Engineer: This site mixes an exposed tryptophan, a proline and small hydrophobic patches with acidic and basic side chains. How does a binder cover the greasy parts while satisfying the charges beside them? The target is a bacterial thioredoxin domain-containing protein.

Its sequence: MLIQKNLKCLFILLGLLLTAGCAKKAPLAPGDLAPDFRLNTIDNKRFYLNEHAGKVVMLNFWAPWCSVCKTEMVHLEKIYTKYKNNGFVLAGINTEEQDVDGAKVIAQEYRLTYPVLTDSKTRTVKLYGVEVLPHTVLIDRKQKVRFIHSGFKESDIRIITEEIELLLKEEK

The starting 63-residue minibinder: QEPTEEELEDMLRSLARILELFEKTGIGNDETIRRYRRRYPRYYRAYRRRFPDKDTSPFRAIQ

The two are predicted to dock like this:
């Protein structure tokens, strides 16, 4: 009885220590510094997140097979056109491994004018803890994560637009 | 979680459109096109297995 109680406590302690020692990184949360990254555009230009400090940045994670993502793109293009000259940056990140051409055909089909990036090594998806597509992260002028949206519905456009305007009114 | 019936149908339609766009535009190397082409029968088999009473005629035209 005592030996088995000690083994259960030891097993629980070992399980807790292993869990604590291999603790999952806390999910990205509002107020966190945005994880930096470097990706290529579909036009072979580099995109470095930290070079956009002082600007409001939207990251939109998507995939070519994601129909809801493509519905959202129609609205994102309008948002980009409206704010791009007012300190707003939009990057659409294709989450498919090594898939420049899938991103190209969709960007052409939807006539996207904002930067389209490829996460060819799937590293940025992991850094941002993306589990559901589409996934949108709004980053303030100080490179802090402020708003996170998982999935998409039409009512989100008004909310996201208000969030962009709020962040654009903030000082560096 | 497993995709819904509608989600599987949307994936099949999306893959079909992408393959059509590769052909129409000439964009895409053979390896990339083959990766997309292989995804379709995988989702189609899952759809047929899970929804055997549905009419699958609209989706077989891709094969």

Analyst: None of these binders has been made or assayed, so every structure and outcome is a prediction. The binder starts with its first helix across target P64, W65, V105 and E109, a loop beside target D101, and its second helix along target E96, Q98 and D99. Every swap is in the binder, and each candidate is compared with the working design, the best so far.

Engineer: Binder L21, in the first helix, rests against target E109. Could L21Y weaken the interaction?

Analyst: Yes, it is predicted to weaken it greatly. No reliable bound arrangement emerges, perhaps because the ring needs more room than leucine.

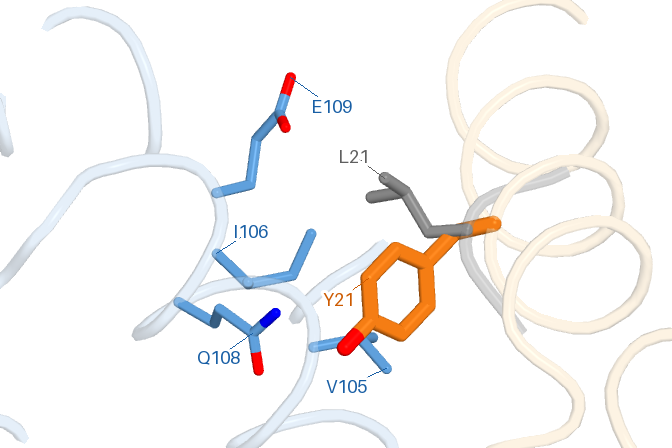
L21Y overlaid on the earlier pose near target V105, I106, Q108 and E109, with the old side chain gray, the new one orange and target residues blue. Dashes in these pictures mark polar contacts in a single prediction; the text follows the consensus of the predictions, so the two can differ.

Engineer: Take A16G with T32S. Binder A16 has no lasting contact, and T32, in the second helix, grazes target D99 and D101. The predicted consequence?

Analyst: Improvement. S32 sits against target D101 and hydrogen-bonds to it, although binder F22 and I27 each shed a contact. Losing the methyl may let the hydroxyl approach the acid, but G16 could also contribute. Both swaps enter the working design.

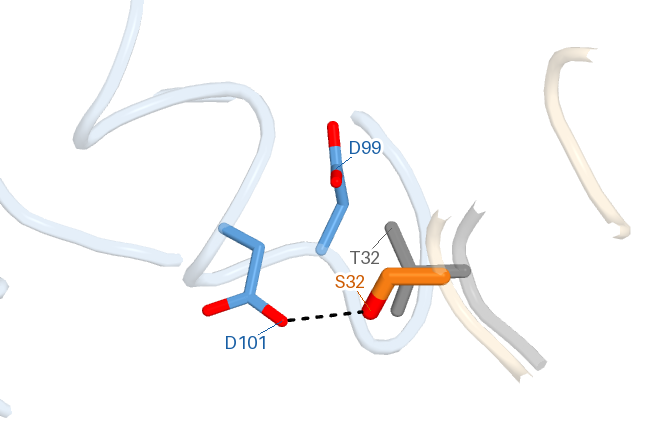
T32S beside target D99 and D101.

Engineer: How is binding affected by I27V, N29G and S32N? In the binder's loop, I27 leans on target K104 and V105, and the N29 backbone bonds to target D101, as S32 does.

Analyst: Very negatively, in the prediction, with no dependable pose. Three neighboring contacts are disturbed at once, so the blame can't be divided.

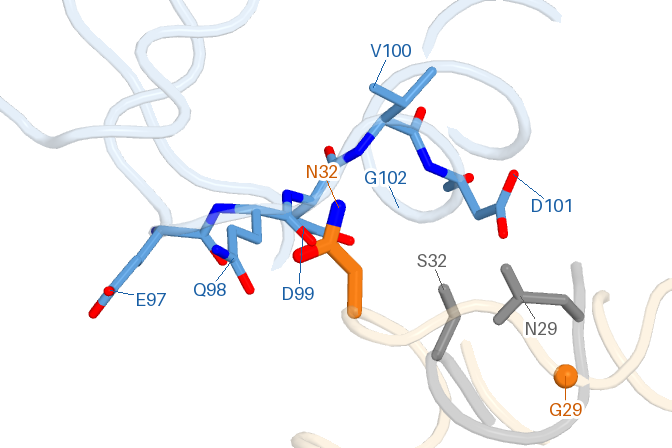
S32N and N29G overlaid on the earlier pose near target Q98, D99 and D101.

Engineer: Binder I18 touches target P64, and F22 covers target D101 and V105. Gain, loss or no change from I18F with F22D?

Analyst: A large predicted loss, and the placement becomes uncertain. Aspartate would face another acid at target D101, and F18 may crowd the proline.

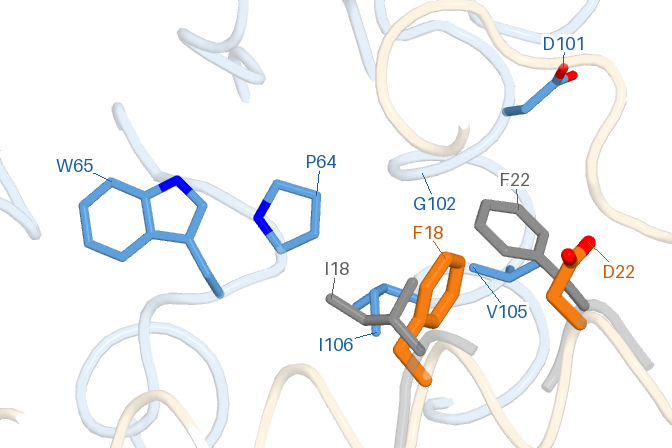
I18F and F22D overlaid on the earlier pose near target P64, D101 and V105.

Engineer: L21I and F22M replace the leucine on target E109 and the ring on target D101 and V105. Would you keep them or drop them?

Analyst: Drop them; predicted binding suffers badly. Yet the old contacts survive, I21 adds target V105, and binder I18 reaches target V105 and I106. The contacts don't explain the decline.

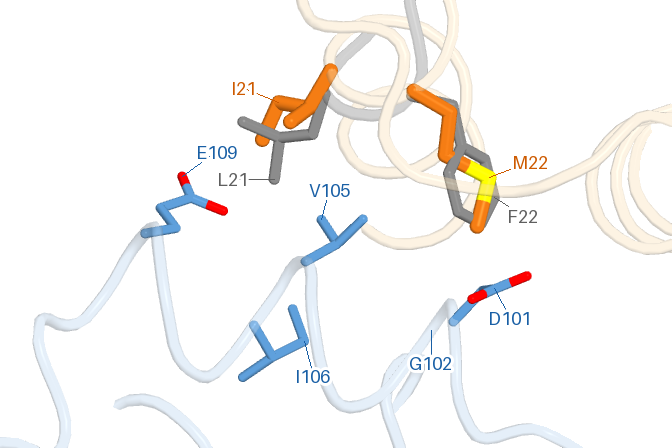
F22M and L21I beside target D101, V105, I106 and E109.

Engineer: Binder S14, in the first helix, lies against target W65 and bonds to its backbone. Could S14D weaken the interaction?

Analyst: Yes, it likely weakens it a great deal. D14 gains hydrogen bonds to target S67 and a salt bridge to target K70, but gives up the W65 backbone bond. Stripping water from a carboxylate may cost more than those partners repay here.

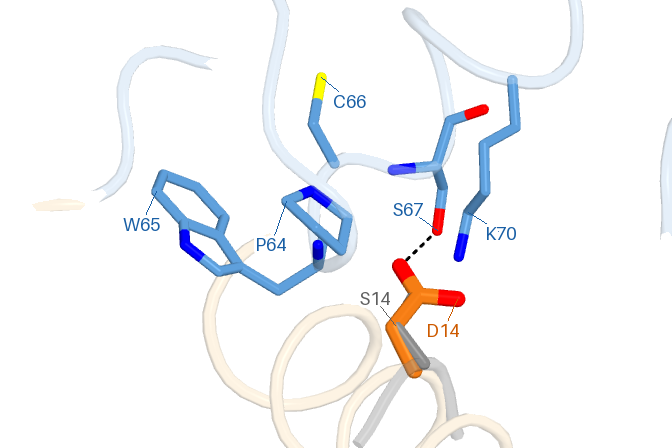
S14D beside target W65, S67 and K70.

Engineer: Now S14D comes with N29K and P41A. Binder S14 meets target W65, the N29 backbone holds target D101, and P41 has no regular partner. A verdict on the predicted effect?

Analyst: Improvement. D14 again engages target S67 and K70, K29 keeps the backbone bond, and A41 stays off the target. Since S14D fared poorly alone, the benefit presumably depends on one or both companions. Lysine may suit the acidic surroundings, and alanine may steady the second helix. All three join the working design.

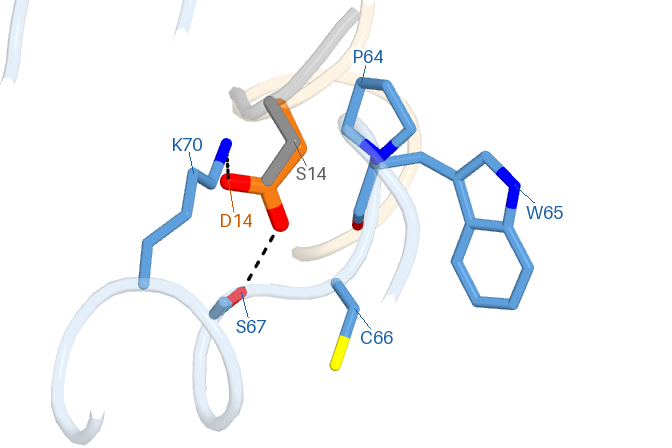
S14D with target P64, W65, S67 and K70.

Engineer: How is binding affected by D10A and F22H? Binder D10 has no consistent contact, while F22 lies over target D101 and V105.

Analyst: The predicted effect is strongly negative, leaving no trustworthy pose. Histidine is probably a poorer cover for valine, though D10A isn't cleared.

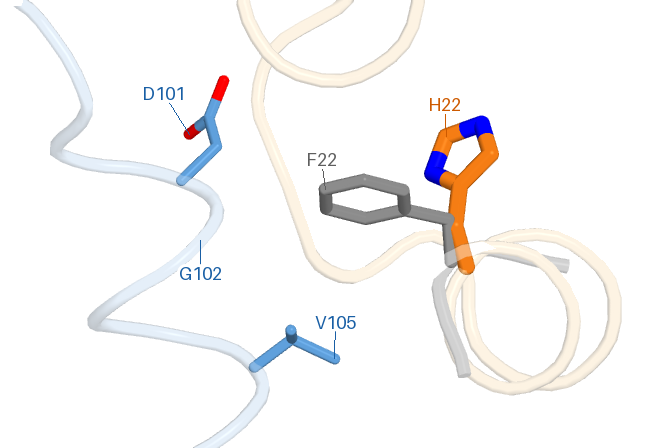
F22H overlaid on the earlier pose near target D101, G102 and V105.

Engineer: Binder I18 sits on target P64, L21 now spans target V105 and E109, and the K29 backbone bonds to target D101. Gain, loss or no change from I18M, L21Y and K29V?

Analyst: A heavy predicted loss, without a settled pose. L21Y was damaging alone and may be enough, so this says little about the other two.

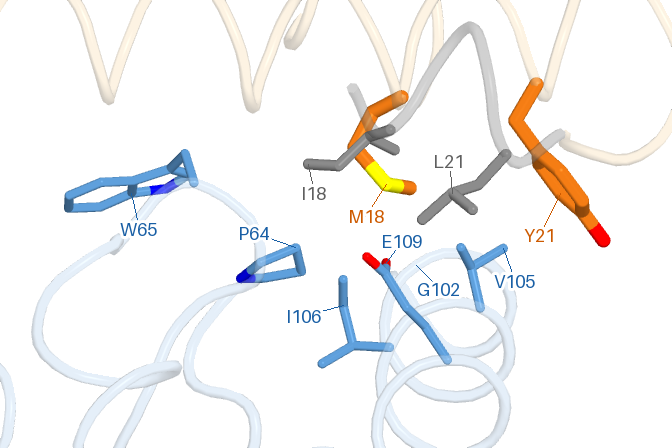
I18M and L21Y near target P64, V105, I106 and E109.

Engineer: Binder R38, in the second helix, makes no sustained contact. Keep R38E or drop it?

Analyst: Either way; predicted binding hardly shifts. E38 also stays clear of the target, which probably explains why charge reversal is tolerated. The working design retains R38.

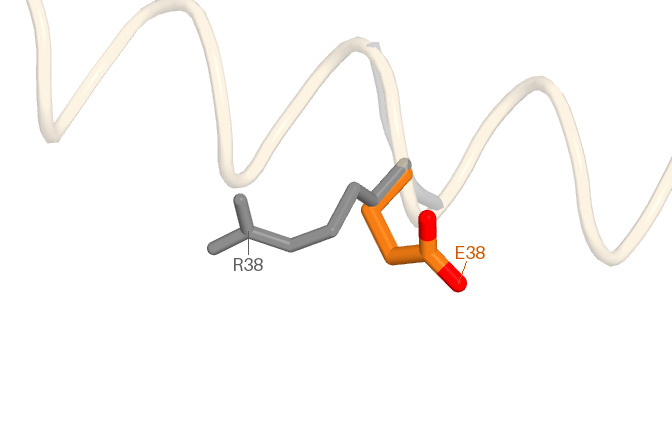
R38E, with no target residue close enough to draw.

Engineer: Binder R13 has no steady partner, L15 brushes target W65, and S32 bonds to target D101. Could R13Q, L15D and S32T weaken the interaction?

Analyst: Yes, a steep weakening is expected. T32 loses that bond, D15 leaves W65, and binder M11 comes off it too, despite small packing gains elsewhere. That fits a preference for serine at 32, but aspartate may also unsettle the first helix.

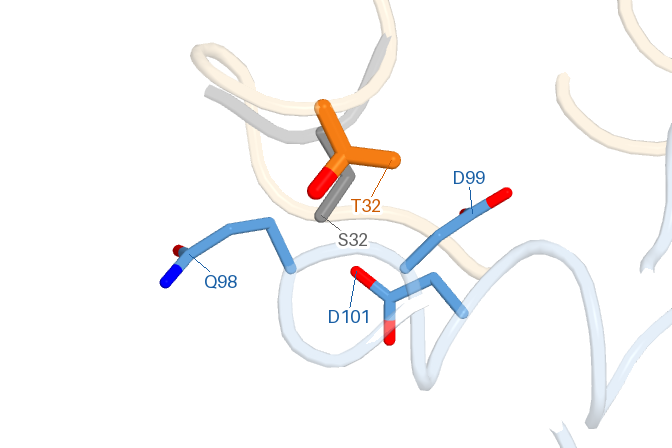
S32T beside target Q98, D99 and D101.

Engineer: Binder D14 engages target W65, S67 and K70, and R35 bonds to the target Q98 backbone. A verdict on the prediction on D14W with R35Q?

Analyst: Decline, and a large one. W14 spreads over target S67, K70, I106 and Y110 without the polar bonds, Q35 disengages, and binder M11 loses target W65. The added hydrophobic surface apparently can't replace what is lost.

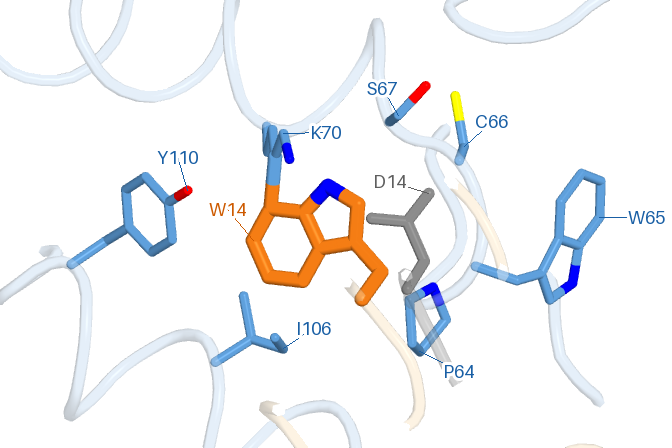
D14W among target W65, S67, K70, I106 and Y110.

Engineer: How is binding affected by L21R, G28R and K29Q? Binder L21 contacts target V105 and E109, G28 skims target D101, and the K29 backbone bonds to it.

Analyst: Very negatively, as modelled, and no convincing pose appears. Arginine might pair with E109, but could be a poor neighbor for V105. Replacing glycine may also strain the loop.

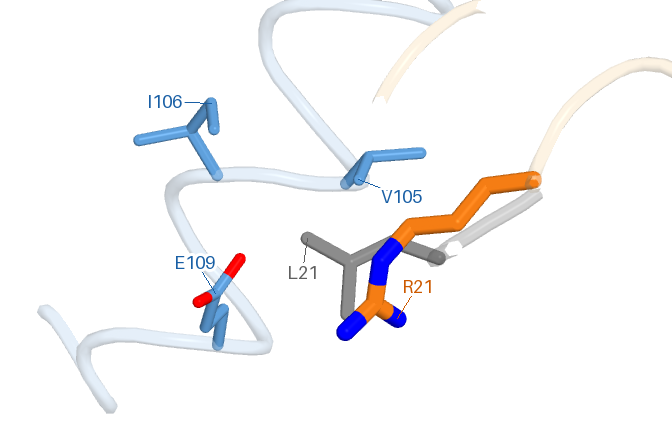
L21R near target V105, I106 and E109.

Engineer: Binder D14 touches target W65, bonds to target S67 and forms a salt bridge with target K70. Gain, loss or no change from D14N?

Analyst: A predicted gain. N14 stays on W65 and hydrogen-bonds to both S67 and K70, while binder D10 picks up a bond to S67. The neutral amide probably serves these partners at a lower cost in shed water. This becomes the working design.

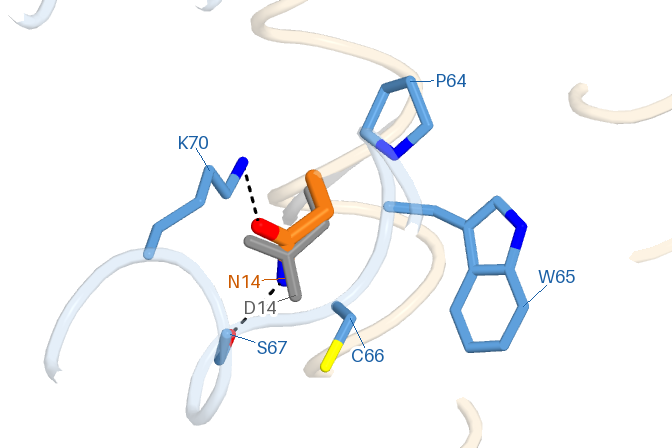
D14N beside target W65, S67 and K70.

Engineer: Binder T25 lightly touches target V105 and Q108. Y36 bonds to target D99 and rests on it and G102. Keep or drop T25V with Y36E?

Analyst: Drop them; predicted binding falls sharply and the pose is unresolved. Glutamate removes the ring and puts an acid beside D99, a plausible cause, though T25V isn't separated from it.

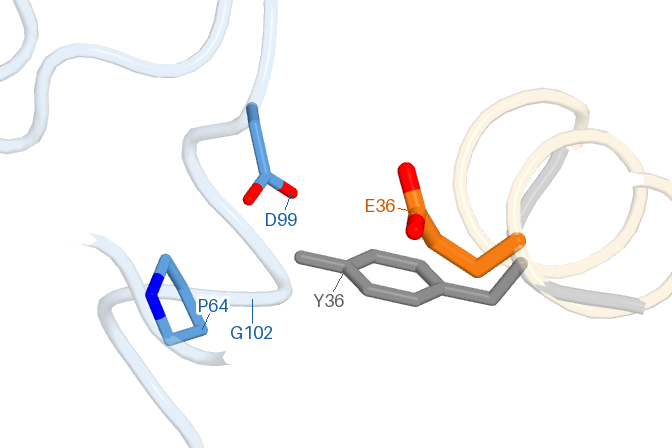
Y36E overlaid on the earlier pose near target P64, D99 and G102.

Engineer: Binder N14 bonds to target S67 and K70, G28 grazes target D101, and R35 holds the target Q98 backbone. Could N14S, G28T and R35L weaken the interaction?

Analyst: Yes, probably by a lot. S14 regains the target W65 backbone but loses both asparagine bonds. T28 and L35 have no stable contacts, and binder K29 releases target D101. Losing polar anchors in three places likely adds up.

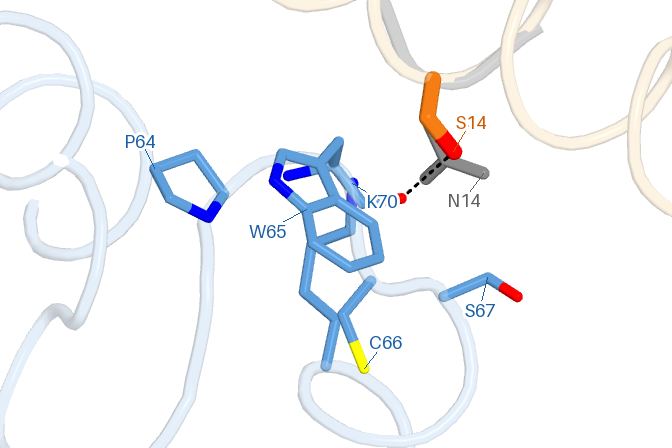
N14S beside target W65, S67 and K70.

Engineer: L21F and Y36E replace the leucine on target V105 and E109 and the tyrosine on target D99 and G102. The predicted consequence?

Analyst: Decline, a severe one, with no credible pose. Both suspects recur, a ring at binder position 21 and an acid facing target D99, and either might suffice.

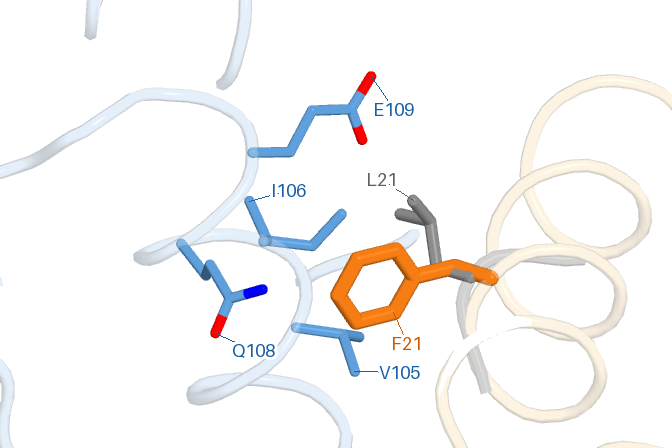
L21F overlaid on the earlier pose near target V105, I106, Q108 and E109.

Engineer: How is binding affected by N14D with T56S? Binder N14 meets target W65, S67 and K70, while T56, in a loop, has no persistent contact.

Analyst: Negatively, the prediction says. The salt bridge to K70 returns, but binder D10 loses its bond to S67. That mirrors D14N, so position 14 is the likelier cause.

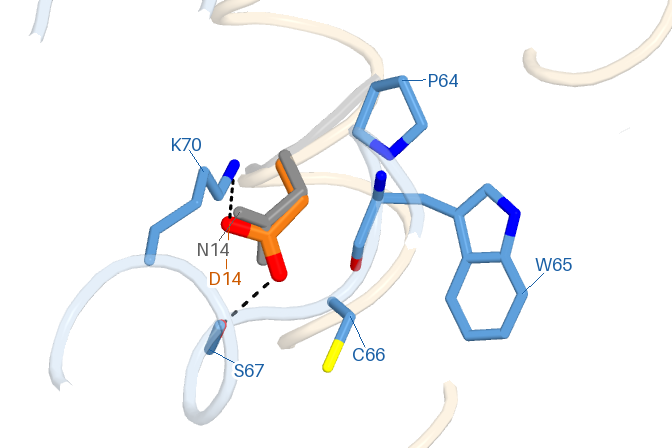
N14D beside target W65, S67 and K70.

Engineer: Which design comes out best overall?

Analyst: The one carrying S14N, A16G, N29K, T32S and P41A. It is predicted to bind far better than the start, with a confidently modelled interface.

Its sequence: QEPTEEELEDMLRNLGRILELFEKTGIGKDESIRRYRRRYARYYRAYRRRFPDKDTSPFRAIQ

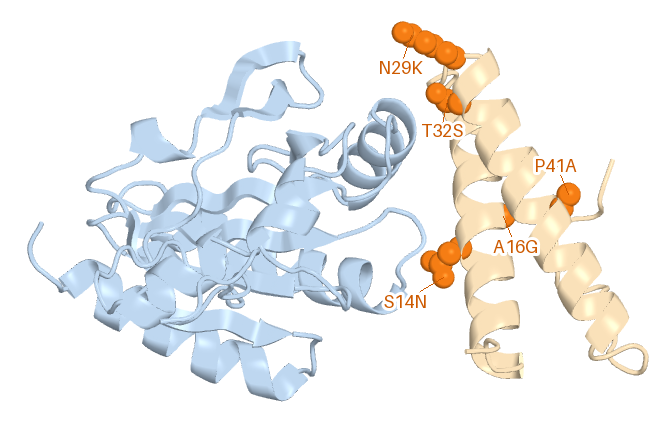
The final complex, with the target pale blue, the binder pale orange and side chains that differ from the start as orange spheres.

Engineer: So what does this target want from a binder?

Analyst: The predictions favor a hydrophobic strip, with binder M11 on target W65, I18 on P64, and L21, F22 and I27 around V105. At binder position 14 they favor a neutral amide bonding to target S67 and K70, supported by binder D10.

On the acidic side, they favor hydrogen-bond donors: binder S32 and the K29 backbone for target D101, binder Y36 for target D99, and binder R35 for the target Q98 backbone. Binder R17 and R39 pair with target E109 and E96, though neither was varied.

They disfavor tyrosine at binder position 21 and, less certainly because the swaps came in groups, other replacements at 18, 21 and 22, acids at 22 or 36, and giving up G28 or R35. An extra salt bridge or more packing is no guarantee of better predicted binding.